The target is a renal dipeptidase family protein from Pseudomonas.

Target sequence: MSRTPMVASHSSPRALVDIPRNLSDEEMQLIKRSGGVVQIVAFPAYLKPLTQKTQDKLNALRKDFDLPPLPNLAMALMPGDAIITVWPEQRFGAYASKLYAILEEEPKATVKDFVDAIDYTVRKIGIDHVGISSDFNDGGGVKGFNDVSEIRNVTAELIERGYAEADITKLWGGNFLRVWEQVQASARPDAKQTNLSNAASRTSGATAHD

Starting binder: SEKEEEIRNMMKLAEKAAKEIAFMRKDLADNADGGGDDEDVEEMREIIREMRAFLAKLLKVLANALQ

Predicted starting complex, target first:
């Protein structure tokens, strides 16, 4: 048993979107074994891969501007793009505008995509080790969950998938609070044996409430 | 017009990029203490650096276009 439970505060499964930022099944199991929690975040790029149609359009645009192709949305602004920053402003503006137009056509990630990520994680590590991150607003959110007023849409989808009220309470903060309390108990005054330095994935992240 | 649409698209892209950068910087800061894979952390730093350079250019182009 790890000395301190681990927290992954802004996560999604790599099985759903294969980017280095997302957690592998092995990493999720490590967090579970520590008694920790994986917090799933409503950030579209972590939840849903680009459709093939959008990838084809991005690659065609990049070919037109003498750039190498990119594999997904998270990389659409990225690798090898340093050359873009030294382009004349007119060329840069034309590229940037067309890039946005293509990205706008991509079907938005939805509440169903978000709950798919939650459900996948629950199936892999169990209900006691999964939470819902409160950072959905920072990344533009998902269709049907853009701000706190739409929390009911996520809960409604969880209910439709058969989650019990007690389990939904765990997801909406019960698990995160449990782990936070365990971390705080380890930091009490006789705590020379308390060492939070091994909790690199640990965060002071906010808890979502309904 | 086509120019107005271009400016509007660039403004929306800047907002999107700024939000993504802010999110990724917070994410990286939360995971910076070495529990994760050092290669993954450095890859995230490179991505953020490149996105910031893109955003900086975009904001400069917008500033000149809006004068």
């Amino acid at each position: 048993m790890s000395r301190t439970p681990m927290v992954a505060s802004h996560s999604s499964p790599r099985a759903l979107v294969d980017i280095p930022r997302n957690l592998s099944d092995e990493e999720m199991q490590l967090i579970k074994r520590s008694g920790g929690v994986v917090q799933i975040v409503a950030f579209p790029a972590y939840l849903k891969p680009l459709t093939q149609k959008t990838q084809d359009k991005l690659n065609a645009l990049r070919k037109d501007f003498d750039l190498p192709p990119l594999p997904n949305l998270a990389m659409a602004l990225m690798p090898g793009d340093a050359i873009i920053t030294v382009w004349p402003e007119q060329r840069f503006g034309a590229y940037a505008s067309k890039l946005y137009a293509i990205l706008e056509e991509e079907p938005k990630a939805t509440v169903k995509d978000f709950v798919d990520a939650i459900d996948y994680t629950v199936r892999k590590i169990g209900i006691d080790h999964v939470g819902i991150s409160s950072d959905f607003n920072d990344g533009g959110g998902v269709k049907g969950f853009n701000d706190v007023s739409e929390i009911r849409n996520v809960t409604a989808e969880l209910i439709e998938r058969g989650y019990a009220e007690a389990d939904i309470t765990k997801l909406w903060g019960g698990n995160f609070l449990r782990v936070w309390e365990q971390v705080q108990a380890s930091a009490r005054p006789d705590a020379k044996q308390t060492n939070l330095s091994n909790a690199a994935s640990r965060t002071s992240g906010a808890t979502a409430h309904d | 017009s086509e120019k107005e649409e271009e400016i509007r698209n660039m403004m929306k892209l800047a907002e999107k990029a700024a939000k993504e950068i802010a999110f990724m910087r917070k994410d990286l800061a939360d995971n910076a203490d070495g529990g994760g894979d050092d290669e993954d952390v450095e890859e995230m730093r490179e991505i953020i650096r490149e996105m910031r350079a893109f955003l900086a250019k975009l904001l400069k182009v917008l500033a000149n276009a809006l004068q």

All structures and binding outcomes here come from computation, not from measurement.

## Step 1

A17T/D27A/E50D/K57T is predicted to bind much more weakly than the starting design, our initial reference. The variant cannot be placed reliably, so we can only read the old contacts. Binder D27 forms a salt bridge with target R21, while K57 hydrogen-bonds to the target backbone at T85 and W87 and lies against F92. Alanine has no charge and threonine lacks lysine's reach, making these likelier causes than the edits at A17 and E50, which hardly meet the target.

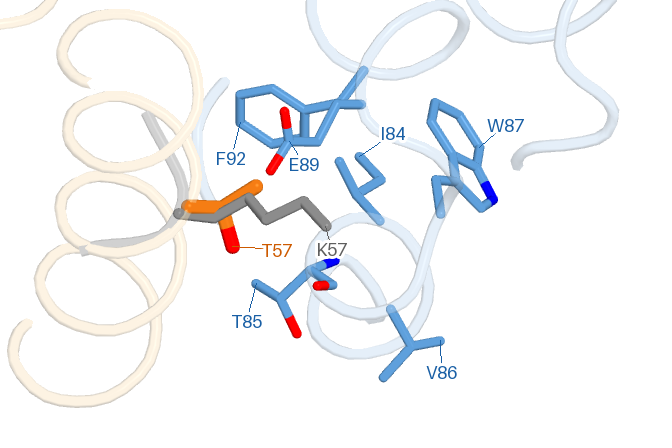
K57T overlaid on the reference pose near target T85, W87 and F92, with the old side chain gray, the new one orange and target residues blue. Each close-up shows one of several predicted models, with close polar atoms joined by dashes; only those that persist from model to model count as bonds in the text.

## Step 2

With F23Q/N31A/D38E/I47S, predicted binding is essentially unchanged, and the reference stays. Binder F23, on the first helix, sits among target H10, V41, F43, Y46 and D138; glutamine keeps only Y46, and the pose shifts. The other positions had little or no contact. The contacts don't explain why losing so much packing costs so little.

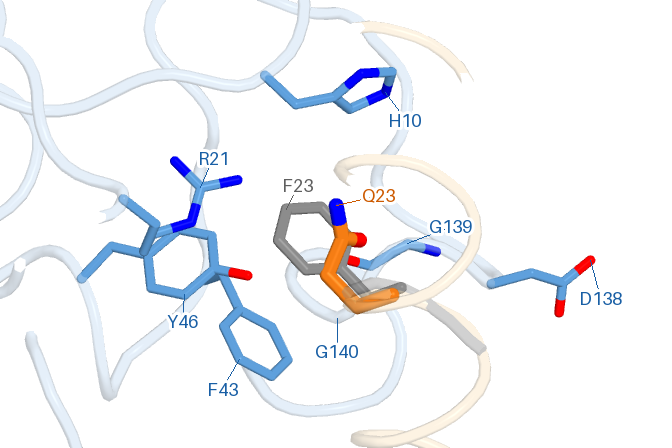
F23Q beside target H10, F43 and Y46.

## Step 3

E6S/F23Q/D27A/K57V is predicted to destabilize the complex severely, and no dependable pose emerges. Serine shortens binder E6, which rested on target G93 and S97 and hydrogen-bonded to the A94 backbone. Since F23Q was tolerated in step 2, suspicion falls more on E6S and on the repeated loss of D27 and K57.

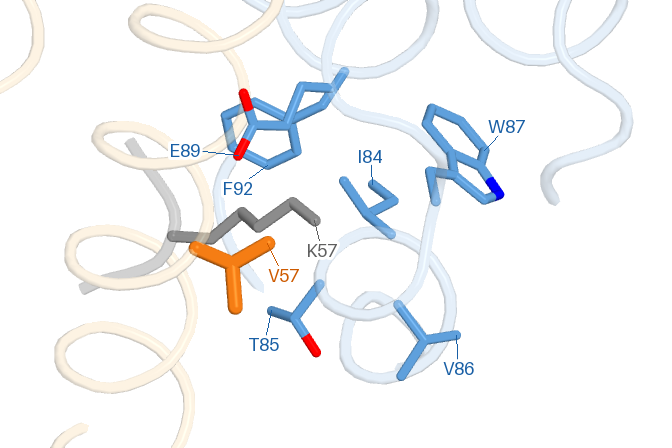
K57V overlaid on the reference pose near target T85, W87 and F92.

## Step 4

E6Q/K12S/K16R/E50D makes no appreciable difference to predicted binding and is not kept. Binder R16 reaches target L103 and pairs with E104, S12 still touches Y100, and D50 settles against G80. However, Q6 loses the A94 hydrogen bond, and binder K26 loses its salt bridge to target D135. Gains and losses may cancel.

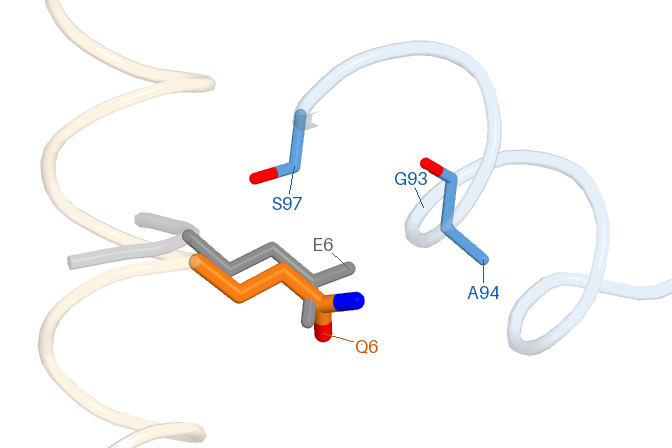
E6Q beside target G93, A94 and S97.

## Step 5

F23M/K26G/K57I/N64H is expected to be a far weaker binder, with no trustworthy pose. Glycine removes the charge that paired with target D135 and may loosen the first helix. On the second helix, isoleucine cannot make K57's side-chain hydrogen bonds, and histidine replaces N64, which bonded to target E89. Any of these could contribute.

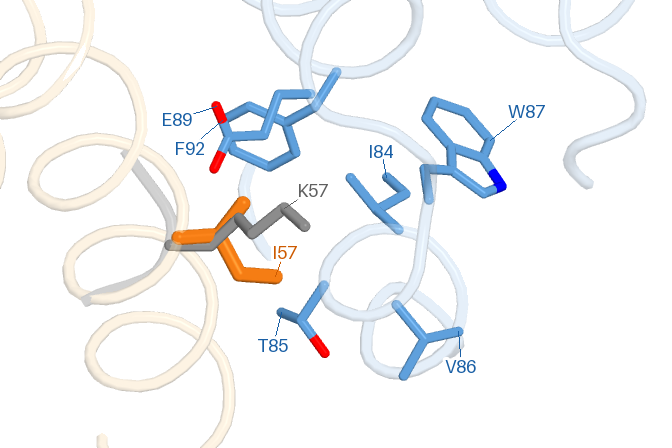
K57I overlaid on the reference pose near target T85, W87 and F92.

## Step 6

For N9E/E20R/E43Y/F54Y, predicted binding is much weaker. Yet binder E9 still hydrogen-bonds to target S97, R20 lies on F43, Y43 stays on P20, and Y54 adds M78 to its neighbors I84 and F92. The pose shifts, and binder E6 leaves target S97. Tyrosine's hydroxyl may suit its greasy surroundings poorly, but the contacts offer no clear explanation.

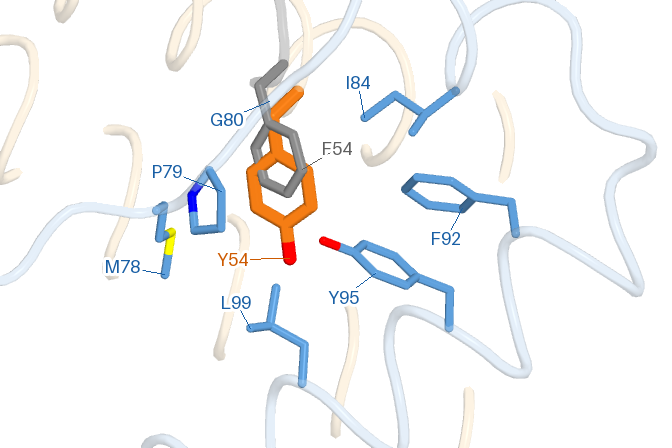
F54Y among target M78, I84 and F92.

## Step 7

L13F/K26R/D27E/E43R leaves predicted binding about where it was, so the starting design remains the reference. Binder F13 extends leucine's contact with target A96 and Y100 to L99 and L103. Binder R26 and E27 preserve the salt bridges to target D135 and R21, though R26 leaves H10 and E6 loses its backbone hydrogen bond. Conserving those charges appears sufficient here, and the added packing brings no net gain.

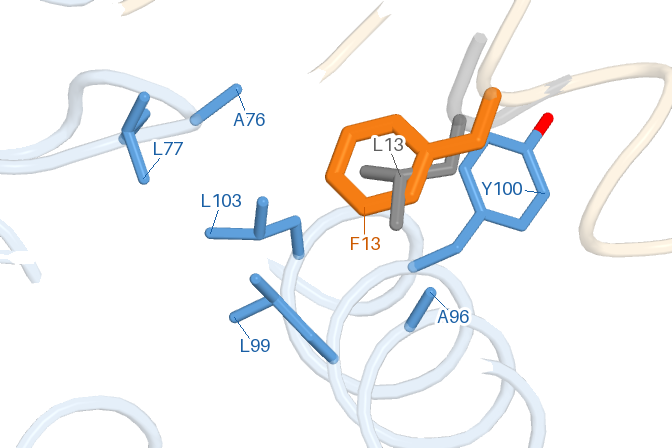
L13F against target A96, L99, Y100 and L103.

## Step 8

E15R/A17V/F23M/D27S is predicted to strengthen binding and becomes the reference. Binder M23 keeps phenylalanine's contacts with target H10, V41, F43 and Y46, and its backbone hydrogen-bonds to R21. S27 touches R21 without the salt bridge, which is evidently dispensable in this setting. V17 just brushes target L77, and R15 makes no lasting contact.

As the pose shifts, binder M10 gains target A96, K16 gains L77, and E20 bonds to Y46, while E6 and D30 lose hydrogen bonds to A94 and H10. Flexible methionine and small serine may let the helix seat better, though no single edit can be credited.

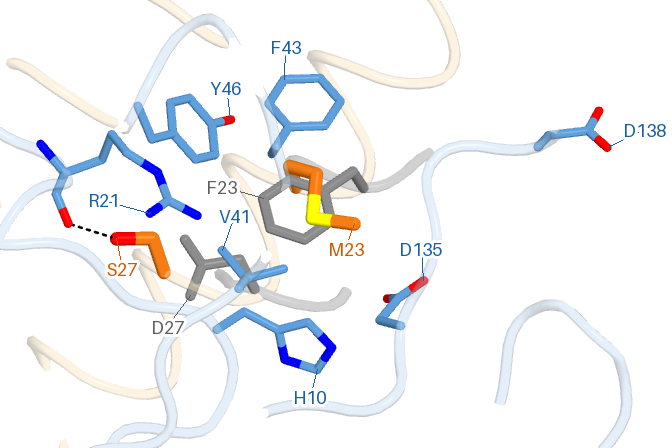
F23M/D27S near target H10, R21, V41, F43 and Y46.

## Step 9

Predicted binding is weaker with E5R/M23R/D37E/A53T. Binder R23 hydrogen-bonds to target N137 but retains only F43 of methionine's packing partners. The pose moves, taking binder M24 off target R21 and E6 off G93. T53 gains contact with target T85, while positions 5 and 37 remain peripheral. A charge probably fits the largely hydrophobic site at 23 poorly.

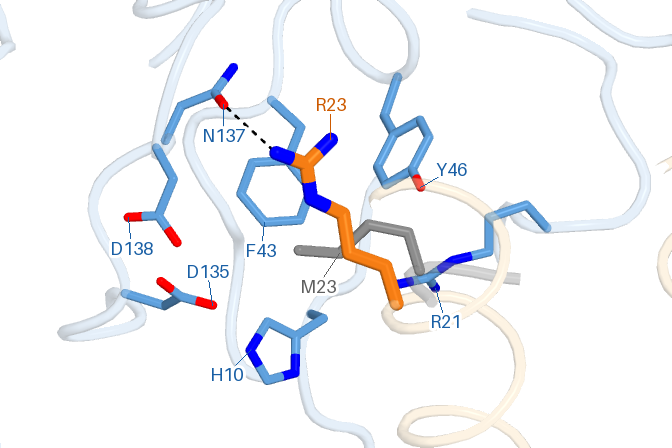
M23R near target F43, Y46 and N137.

## Step 10

K12T/M23H/M44V/V61H is predicted to weaken binding sharply. Binder H23 touches target F43, Y46 and D138 but gives up H10, V41 and the backbone bond to R21. T12 and V44 keep their predecessors' partners, and H61 hydrogen-bonds to target E89. Binder E6 and N9 also rearrange around target S97, so the cost may be spread along the first helix.

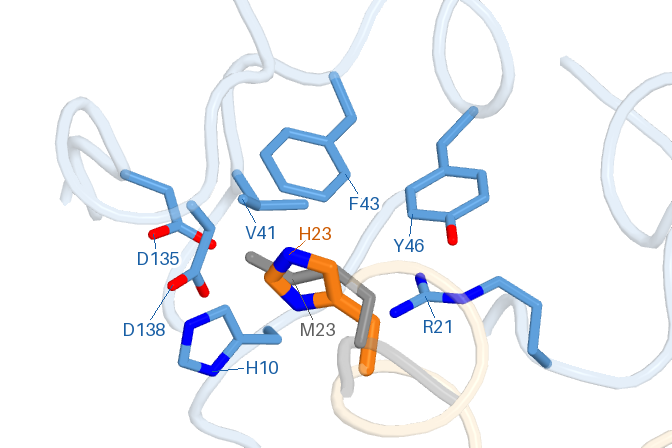
M23H near target H10, V41, F43 and Y46.

## Step 11

E6Y/M10Q/L13M/M44K is expected to be a much weaker binder, and its placement is uncertain. Binder E6, M10 and L13 lie along the target helix bearing G93, A96, S97 and Y100. Tyrosine may crowd that close approach, and glutamine makes it more polar. Lysine at 44 would also put a positive charge beside target R21.

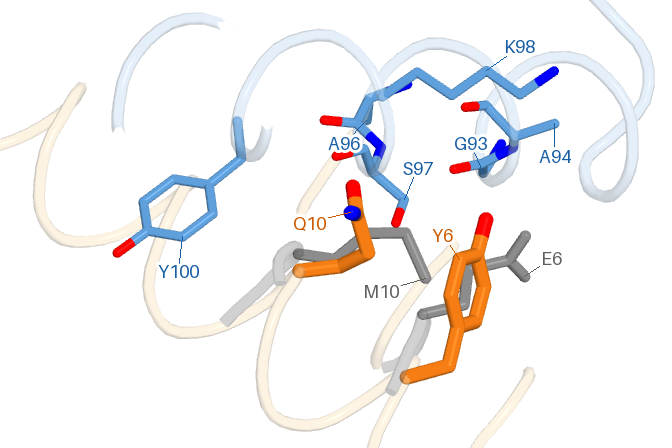
E6Y/M10Q overlaid on the reference pose along target G93, A96 and S97.

## Step 12

E6H/L13W/M23D/F54I is predicted to destabilize the complex greatly. Binder D23 keeps only target F43 and brings its negative charge near D135, a plausible repulsion. I54 holds target I84 and gains T85 but loses P79 and F92. H6 bonding to target S97 and W13 reaching L99 apparently cannot compensate.

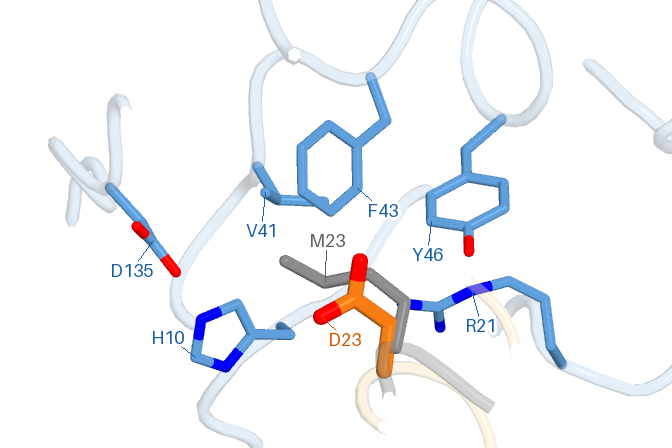
M23D near target F43 and D135.

## Step 13

With E20D/M24A/M44I/I47E, predicted binding is stronger, and these edits join those of step 8 in the new reference. Binder D20 and E47 both form salt bridges with target R21, giving up contacts with L77 and Y46, and with M78, respectively. A24 and I44 maintain the packing on R21. Binder S27 now hydrogen-bonds to target Y46 and the H10 backbone, and E6 regains A94. Pairing the arginine with acids from both helices is a likely source of the gain, though untested alone.

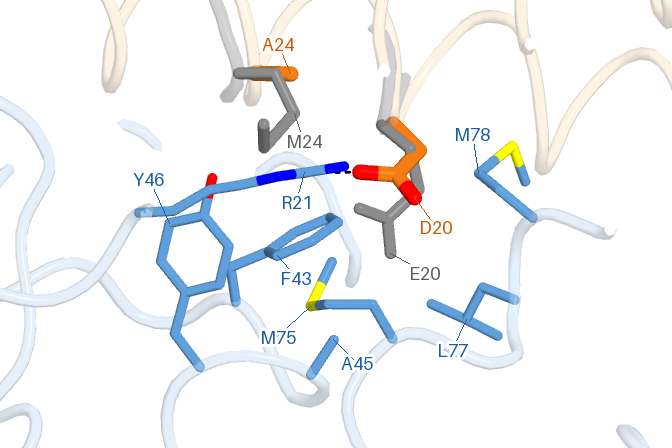
E20D/M24A beside target R21, F43 and Y46.

## Step 14

A24S/K26G/E50G/K57P is predicted to weaken binding drastically, leaving no credible pose. The edits remove binder K26's salt bridge to target D135, E50's contact with G80 and K57's backbone partners, and put a hydroxyl beside R21. Glycine and proline also tend to disrupt helices, so the fold itself may suffer.

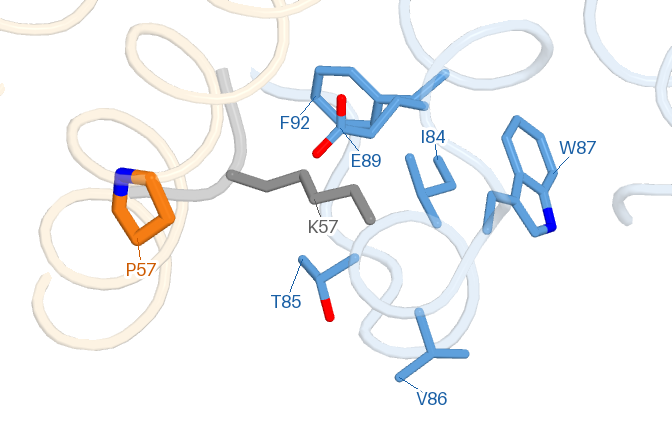
K57P overlaid on the reference pose near target T85, W87 and F92.

## Step 15

Predicted binding is far weaker for E6S/K12T/D20Y/D30F. Binder Y20 spreads over target F43, A45, M75 and L77 but forfeits the R21 salt bridge. F30 meets target M6, A8, L23 and I31, at the price of aspartate's hydrogen bonds to S9, H10 and S11. S6 only grazes the target helix, and T12 stays on Y100. Extra hydrophobic contact seems a poor trade for these polar interactions.

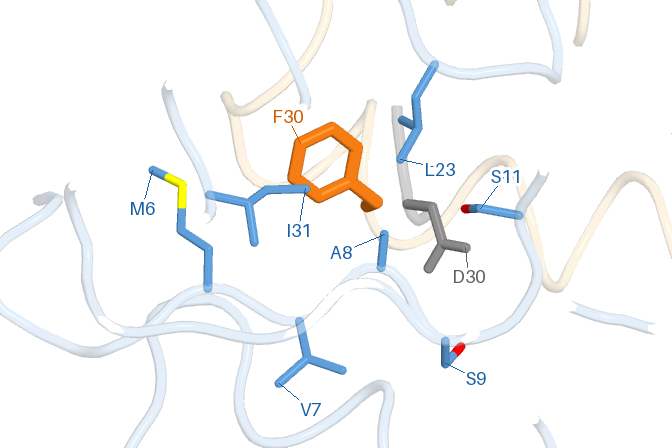
D30F among target M6, A8, S9, S11 and L23.

## Step 16

K12R/M23I/D30N/V61R is expected to be a much weaker binder, with no pose reliable enough to inspect. Branched isoleucine may fit between target H10, V41, F43 and Y46 less well than methionine, and asparagine alters the hydrogen bonding to S9–S11. Arginine adds bulk where binder V61 meets target F92 and K12 meets Y100. These effects cannot be separated.

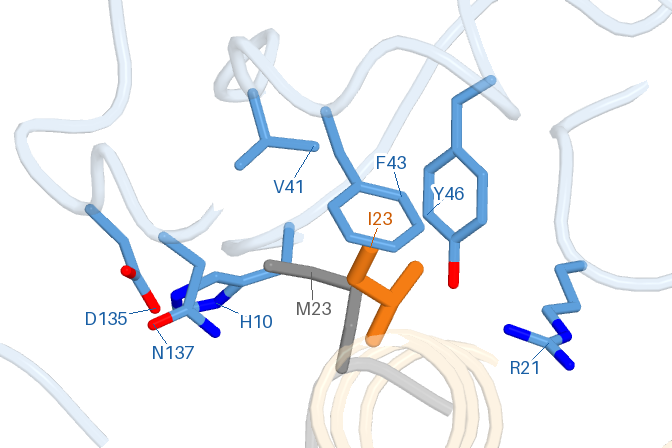
M23I overlaid on the reference pose near target H10, V41, F43 and Y46.

## Step 17

E5N/N9S/N31E/F54Y is predicted to destabilize the complex substantially. Binder N5 has no steady contact, and S9 loses asparagine's hydrogen bond to target S97. Binder E31 swaps a bond to the target R21 backbone for a salt bridge with R14, but approaches the target's like-charged E27. Y54 keeps target I84 and F92; as in step 6, its hydroxyl is a suspect but is not isolated.

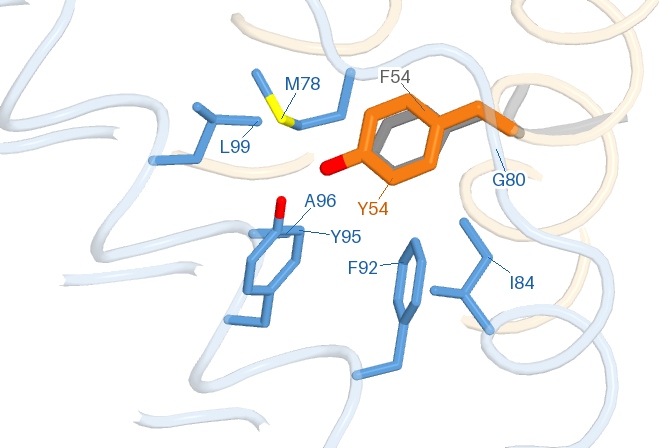
F54Y beside target I84 and F92.

## What the target wants

The best design comes from step 13, carries E15R/A17V/E20D/F23M/M24A/D27S/M44I/I47E, and is predicted to bind far more strongly than the start.

Final binder: SEKEEEIRNMMKLARKVAKDIAMARKSLADNADGGGDDEDVEEIREEIREMRAFLAKLLKVLANALQ

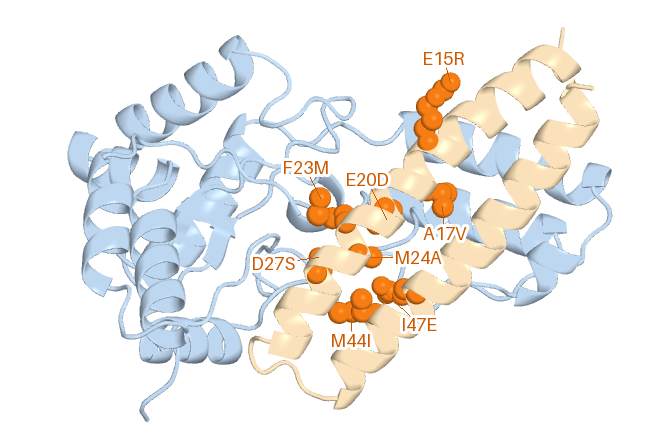
The final complex, with the target pale blue, the binder pale orange and side chains that differ from the start as orange spheres.

The predictions favor surrounding target R21 with acids at binder positions 20 and 47 and compact nonpolar residues at 24 and 44. They favor methionine at 23 against target H10, V41, F43 and Y46, with serine at 27. Nearby, binder D30 hydrogen-bonds to target S9–S11, N31 to the R21 backbone, and a basic residue at 26 pairs with D135.

Farther away, binder E6 and N9 supply hydrogen bonds, and M10 and L13 nonpolar packing, along target G93–Y100. Binder F54, L58 and V61 cover target F92, while K57 reaches the T85 and W87 backbone. Every variant replacing K57 or F54 is predicted to bind much more weakly, although always alongside other edits.

With the same caveat, the predictions argue against charge, histidine or isoleucine at 23, aromatics in place of D20 and D30, and glycine or proline within the helices.